# Nanobody mutations against the molybdopterin synthase sulfur carrier subunit

The target was the molybdopterin synthase sulfur carrier subunit from Actinomycetes.

Target sequence: MQLTVRYFAGARAAAGRTEETAPAGRSLDELTTELAERHGERLAAVLRVASFLVDGVACHDRQVPLPAGATIDVLPPFAGG

Starting nanobody, numbered sequentially along the chain: QVQLQESGGGLVQAGGSLRLSCTASGRTSGIYEMGWFRQAPGKEREFVATVNWDDGTADYADSVKGRFTISRDNAKNTVYLQMNSLKPEDTAVYYCAAFEWNEDPGPTVTDYWGQGTQVTVSS

Co-folded model of the target and the binder:
Amino acid sequence: MQLTVRYFAGARAAAGRTEETAPAGRSLDELTTELAERHGERLAAVLRVASFLVDGVACHDRQVPLPAGATIDVLPPFAGG
Amino acid sequence: QVQLQESGGGLVQAGGSLRLSCTASGRTSGIYEMGWFRQAPGKEREFVATVNWDDGTADYADSVKGRFTISRDNAKNTVYLQMNSLKPEDTAVYYCAAFEWNEDPGPTVTDYWGQGTQVTVSS
Repeated sequence: MQLTVRYFAGARAAAGRTEETAPAGRSLDELTTELAERHGERLAAVLRVASFLVDGVACHDRQVPLPAGATIDVLPPFAGG
Repeated sequence: QVQLQESGGGLVQAGGSLRLSCTASGRTSGIYEMGWFRQAPGKEREFVATVNWDDGTADYADSVKGRFTISRDNAKNTVYLQMNSLKPEDTAVYYCAAFEWNEDPGPTVTDYWGQGTQVTVSS
């Protein structure tokens, strides 16, 4: 089952679309690398600081494999502090 | 450098409404988006709503869709969050955020944050 990526805010502007699919079996690190390659340096910059939800739950570990069929929300950074 | 000042928080009964405001000052020309985030005690900060500064496109967290409305007044560098049908679960400190795009020396995004305003919804 493919992943669904939803782009919010600056990520939407950089990707030029509201959502798209990606191959299953990715971690966030792998997914973001592929999305940056697909869309270029503007999205790459946004993804470096983005925060992510996986099926509505914040995900901070970028190396854990994403669940099959997951929806990934690309959000503006949450303030760390 | 950008400074953000929130206002409008307070105590309200469930089912009530509040309107938050956030005004940006300083070097604001690179701001492309502003929005609201919130943090309840013991929880991580979560996304609430954003508005694109150029075209007014709004995005909302699923938990607030249909109840909250974000809007902007570009002339005043101000963003508003109208919160209706408030629930105790909406109790949190609400933070205004602004996002600046820079292209030189290469593309980067800088985030700015306000100090927060408390919203408390009693049952």

All structures and effects described here were computed predictions for the binding interface, not measurements.

## Step 1: Thr50Ile, Trp101Gln and Asp111Met

Following Thr50Ile, Trp101Gln and Asp111Met, predicted binding to the target was sharply reduced. The binder's Thr50, in CDR2, had rested against target Ala9. In CDR3, Trp101 had lain against target Arg42 and Ala45, and Asp111 against Pro77. The variant could not be placed reliably on the target, and no single mutation could be blamed.

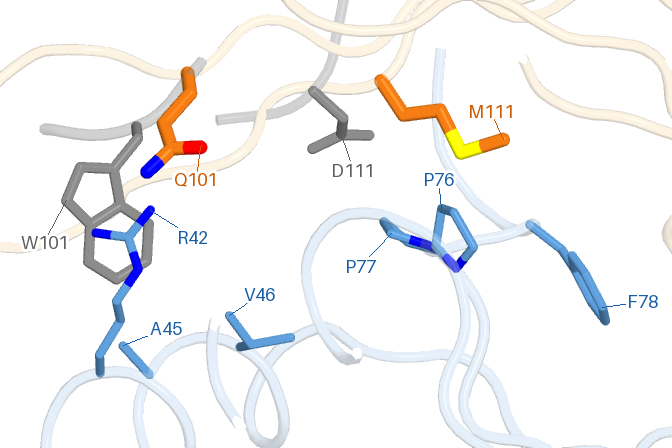
Asp111Met and Trp101Gln near target Arg42, Ala45 and Pro77, with old side chains in gray, new ones in orange and target residues in blue. Each close-up shows one of several predicted models, with close polar atoms joined by dashes; only those that persist from model to model count as bonds in the text.

## Step 2: Thr108Phe

Versus the running best, still the starting design, Thr108Phe was predicted to bind about equally well. Thr108 in CDR3 had only grazed target Ala45, and phenylalanine merely brushed Ala45 and Arg48. Although the binder's Phe47 gained contact with target Phe78, the new ring apparently buried too little surface to help. Threonine was kept.

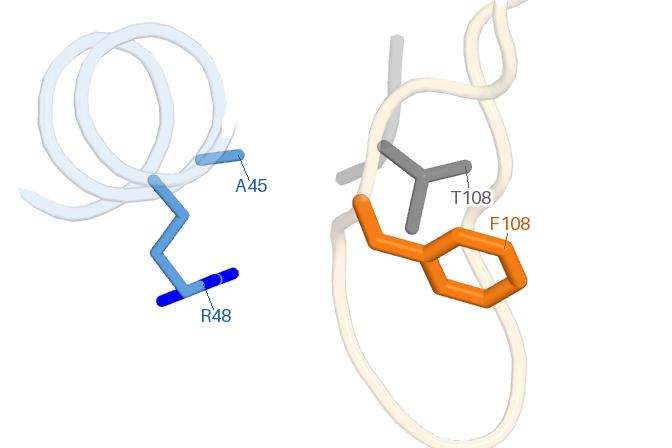
Thr108Phe beside target Ala45 and Arg48.

## Step 3: Glu103Arg

Introducing Glu103Arg into the binder greatly lowered its predicted affinity. Glu103 in CDR3 had made no lasting contact with the target, yet the variant had no dependable bound structure. Lost contacts could not explain this, although reversing a charge near target Arg42 may have caused repulsion.

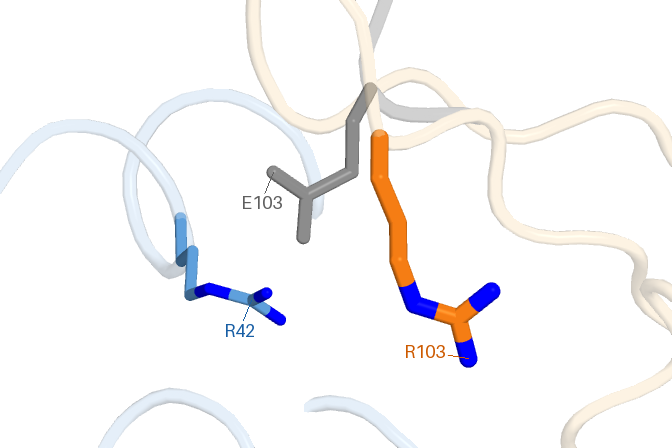
Glu103Arg near target Arg42, overlaid on the earlier design's pose.

## Step 4: Thr50Arg

The model suggested that Thr50Arg left affinity far lower than before. The small threonine had sat against target Ala9, and no convincing complex emerged with arginine. A long, charged side chain probably lacked room there and would also have approached the positive target Arg12.

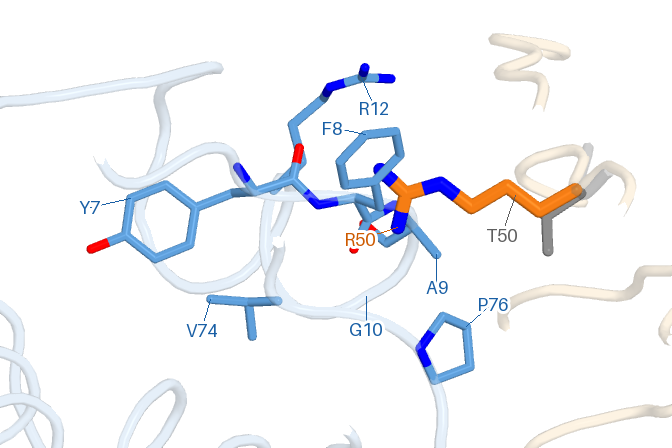
Thr50Arg among target Phe8, Ala9, Gly10 and Arg12, overlaid on the earlier design's pose.

## Step 5: Tyr32Leu, Asp59His and Trp101Val

Following Tyr32Leu, Asp59His and Trp101Val, modelled binding fell steeply, and the binder's position became uncertain. Tyr32 in CDR1 had scarcely reached target Gly10, while Trp101 had covered Arg42 and Ala45. Asp59 in CDR2 had formed a hydrogen bond to the target's Ala9 backbone and a salt bridge with Arg12. Losing that acid was a plausible cause, but this step did not isolate it.

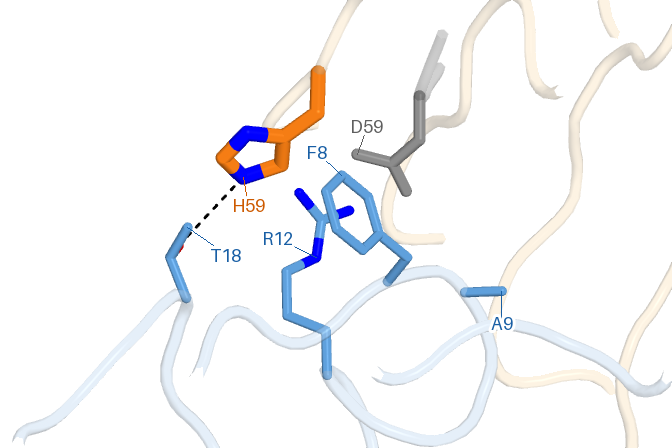
Asp59His near target Phe8, Ala9 and Arg12.

## Step 6: Glu33Leu

Versus the running best, Glu33Leu was predicted to bind far worse. Glu33 in CDR1 had pressed against target Ala9 and hydrogen-bonded to the backbone of Gly10. Leucine's side chain could offer no such bond, which may explain why the variant found no reliable binding mode.

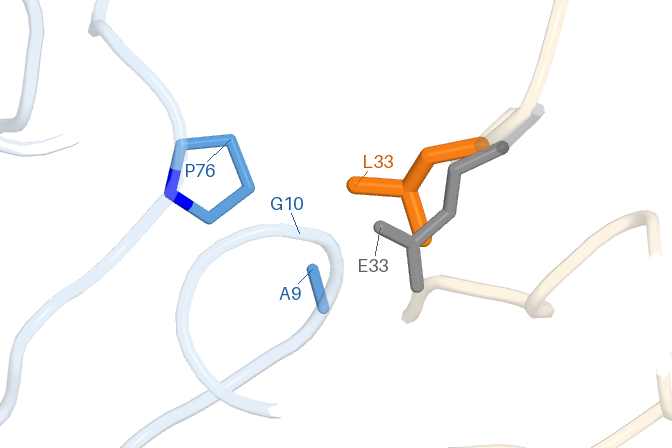
Glu33Leu near target Ala9 and Gly10, overlaid on the earlier design's pose.

## Step 7: Tyr32Phe, Thr57Tyr and Trp101Tyr

Introducing Tyr32Phe, Thr57Tyr and Trp101Tyr raised the binder's predicted affinity, and this variant became the running best. In CDR2, Thr57 had hardly met target Arg12, whereas Tyr57 packed against it. Aromatic rings suit arginine because they can lie along its flat, charged end. Tyr101 kept the contact with target Arg42 but gave up Ala45, and Phe32 lightly touched Arg42 as well as Gly10. The gain belonged to the three mutations together.

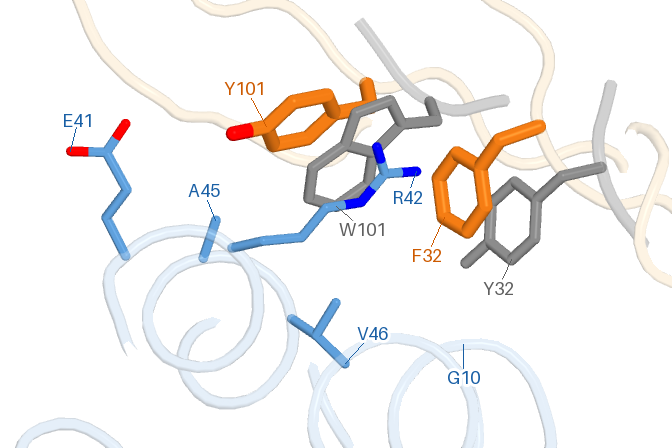
Trp101Tyr and Tyr32Phe near target Gly10, Arg42 and Ala45.

## Step 8: Thr108Phe

The model suggested that Thr108Phe, now made on the new running best, left affinity much lower than before. Thr108 had still only skimmed target Ala45, but this time the variant yielded no trustworthy complex. The contacts did not explain the difference from step 2. A mutation tolerated in one sequence was evidently not safe in a close relative.

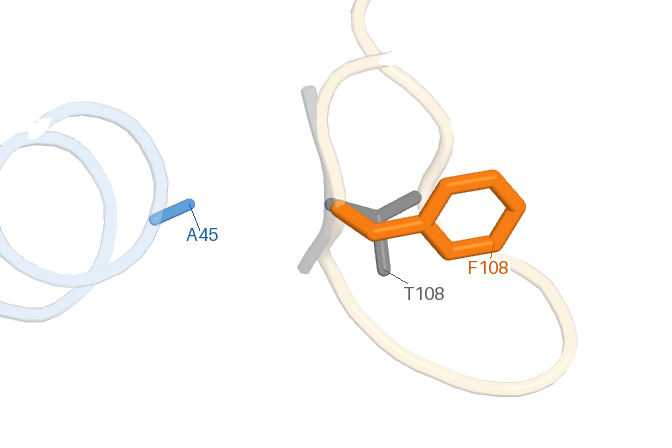
Thr108Phe beside target Ala45, overlaid on the earlier design's pose.

## Step 9: Asp59Arg

Following Asp59Arg, predicted binding was greatly weakened, with no well-defined complex. In the running best, Asp59 had packed against target Phe8 and Arg12, besides its hydrogen bond to Ala9 and salt bridge with Arg12. Arginine presumably turned that attraction into repulsion.

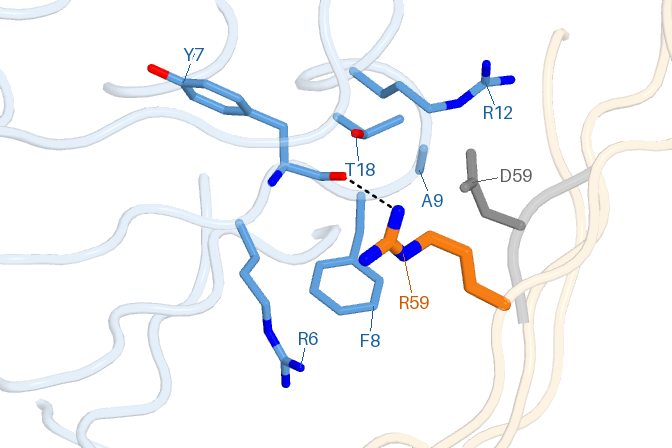
Asp59Arg near target Phe8, Ala9 and Arg12.

## Step 10: Asp59Leu

Versus the running best, Asp59Leu was expected to bind much worse, and it could not be positioned with confidence. Leucine resembled aspartate in shape but could supply neither the hydrogen bond to target Ala9 nor the salt bridge with Arg12. Avoiding a positive charge therefore seemed insufficient, and the carboxylate itself appeared to matter.

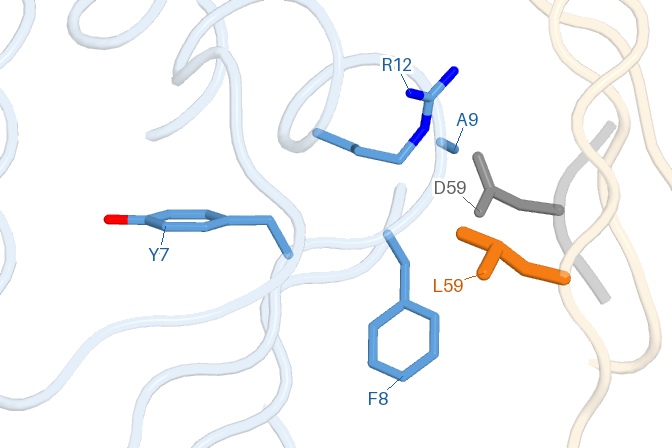
Asp59Leu near target Phe8, Ala9 and Arg12.

## Step 11: Asp111Ala

Introducing Asp111Ala into the binder increased its predicted affinity, and the mutation was carried forward. Asp111 had lain against target Pro77 and Gly80, whereas alanine only just reached Pro77. Less contact was thus better here, perhaps because the aspartate had been shedding water against an uncharged loop with no salt bridge in return.

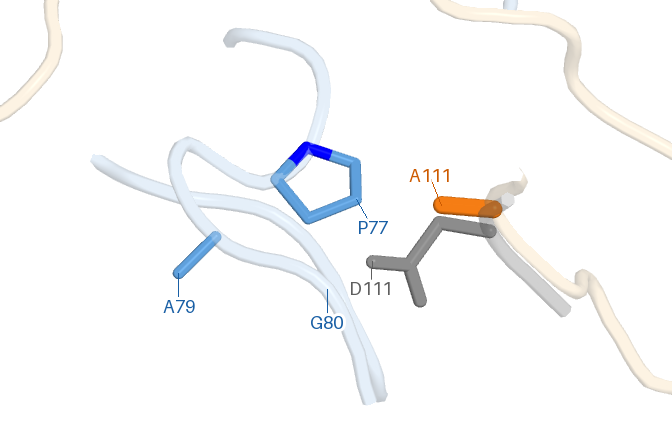
Asp111Ala beside target Pro77, Ala79 and Gly80.

## Step 12: Asn52Asp, Tyr57Ser and Tyr101Trp

The model suggested that Asn52Asp, Tyr57Ser and Tyr101Trp left affinity far below that of the running best. Trp101 regained target Ala45, and the binder's Glu103 formed a salt bridge with Arg42. In CDR2, however, Asp52 lost asparagine's faint contacts with target Arg12 and Ala13, and Ser57 only grazed Arg12. Asp59 also stopped packing against that arginine. The losses around Arg12 may have outweighed the gains, though the three mutations could not be separated.

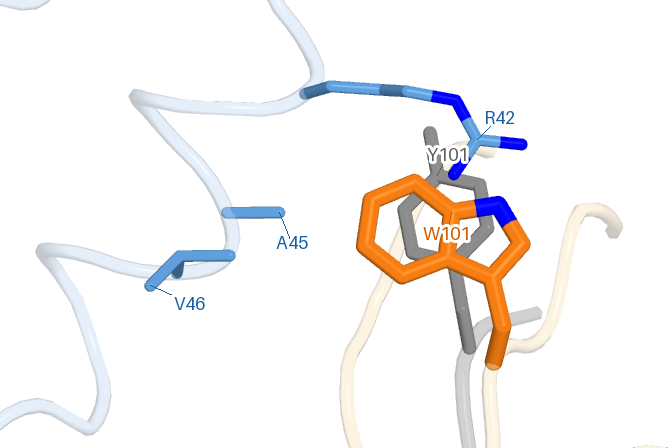
Tyr101Trp beside target Arg42, Ala45 and Val46.

## Step 13: Glu33Asp

Following Glu33Asp, predicted binding was enhanced, giving a new running best. Aspartate kept both the contact with target Ala9 and the hydrogen bond to the Gly10 backbone, and the binder's neighboring Phe32 now settled against Gly10. The shorter acid probably let CDR1 sit closer while preserving the bond that leucine could not make.

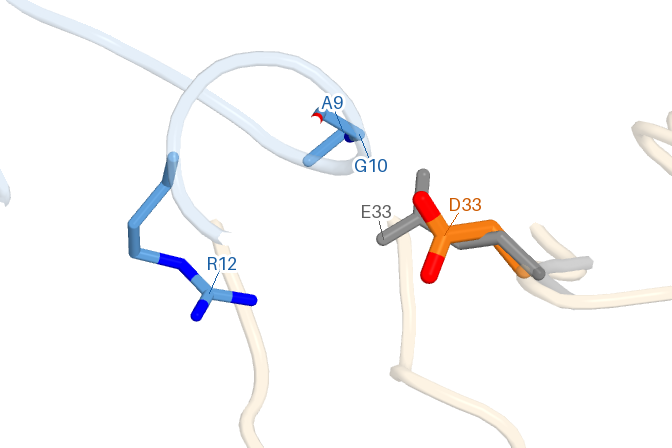
Glu33Asp near target Ala9, Gly10 and Arg12.

## Step 14: Asp33Thr, Tyr57Lys and Tyr101Arg

Versus the running best, the variant with Asp33Thr, Tyr57Lys and Tyr101Arg was predicted to bind far worse and had no credible bound arrangement. It removed the acid that bonded to target Gly10 and replaced the rings against Arg12 and Arg42 with positive side chains. Any of these changes could have contributed.

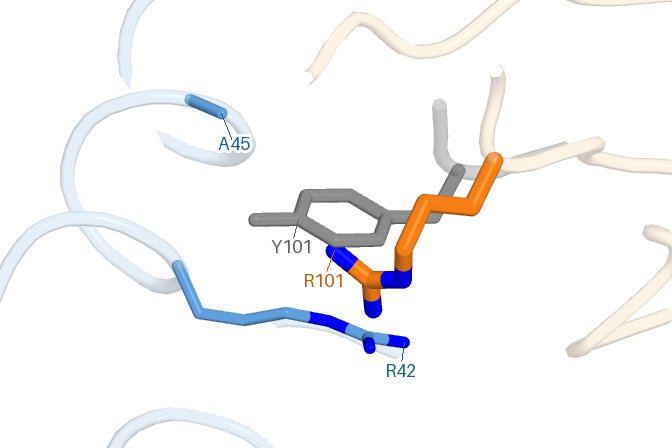
Tyr101Arg near target Arg42 and Ala45, overlaid on the earlier design's pose.

## Step 15: Ala111Phe

Introducing Ala111Phe into the binder sharply lowered its predicted affinity. Phenylalanine packed against target Pro76 and Pro77, where alanine had made little contact. Meanwhile, the binder's framework residues Phe37 and Trp113 lost target Phe78, and Phe47 lost Pro76. The bulky ring seemed to push this loop off the framework, suggesting that position 111 needed to be small as well as uncharged.

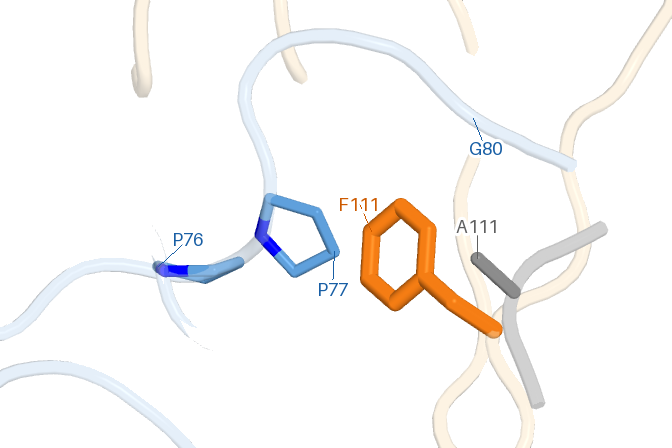
Ala111Phe beside target Pro76, Pro77 and Gly80.

## Step 16: Asp59Lys

The model suggested that Asp59Lys left affinity much lower than before, with no reliable placement on the target. Lysine replaced the acid that had held target Ala9 and Arg12 with a charge likely to repel the arginine. This agreed with the other replacements at position 59, all of which lacked a carboxylate.

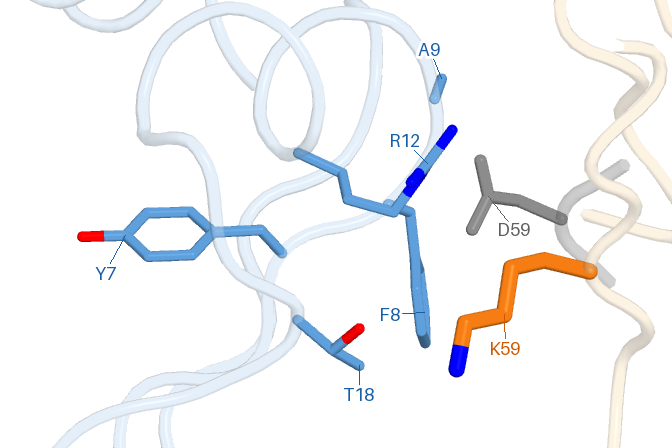
Asp59Lys near target Phe8, Ala9 and Arg12.

## Step 17: Tyr57Glu

Following Tyr57Glu, predicted binding was greatly reduced, so tyrosine stayed. Like tyrosine, glutamate packed against target Arg12, and it even added a salt bridge, so the contacts alone did not explain the drop. Possibly a second acid offered little to an arginine already paired with the binder's Asp59, while the ring's broad surface was lost.

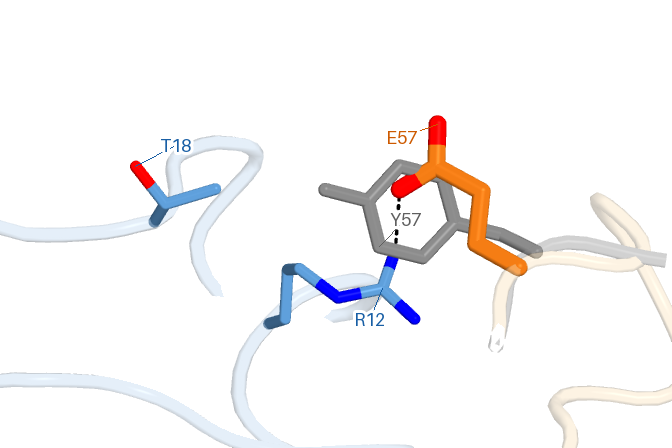
Tyr57Glu near target Arg12 and Thr18.

## The final design and what the target favored

The best design overall came from step 13 and carried Tyr32Phe, Glu33Asp, Thr57Tyr, Trp101Tyr and Asp111Ala. It was predicted to bind far better than the starting nanobody, with a confidently modelled interface.

Final sequence: QVQLQESGGGLVQAGGSLRLSCTASGRTSGIFDMGWFRQAPGKEREFVATVNWDDGYADYADSVKGRFTISRDNAKNTVYLQMNSLKPEDTAVYYCAAFEYNEDPGPTVTAYWGQGTQVTVSS

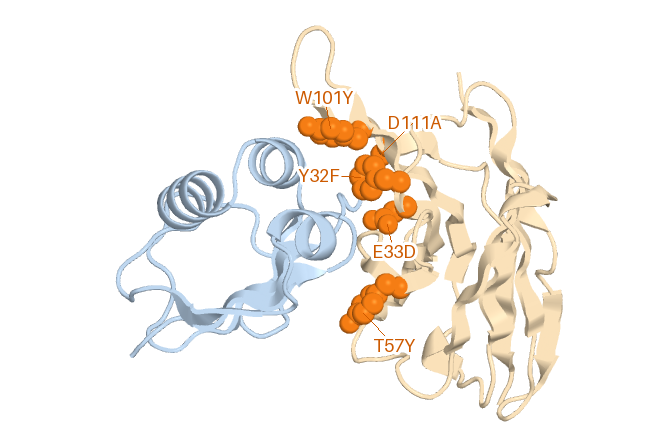
The whole final complex, with the target in pale blue, the binder in pale orange and side chains that differ from the start as orange spheres.

Around target Ala9, Gly10 and Arg12, the predictions favored short acids at binder positions 33 and 59, each hydrogen-bonded to the backbone, with Asp59 also pairing with Arg12. They favored keeping the small Thr50 against Ala9 and an aromatic ring at 57 against Arg12. Phe32 on target Gly10 and Tyr101 on Arg42 accompanied these, although neither was tested alone.

The target's stretch from Leu75 to Gly80 lay on the binder's aromatic Phe37, Phe47, Phe99 and Trp113, with a small, neutral residue preferred at 111. Binder Pro107 and Val109 met the target helix from Glu41 to Val49, while Glu44 bonded to target His60 and Asp62 paired with target Arg6. Apart from position 111, these residues were never varied, so their roles were inferred from the structures.

The predictions disfavored positive charges near target Arg12 and Arg42, removal of the acid at binder position 33 or 59, and bulk at 111 or, depending on the surrounding sequence, at 108. An extra contact or salt bridge was not enough in itself: the favored side chains fitted their own sites and left the rest of the interface intact.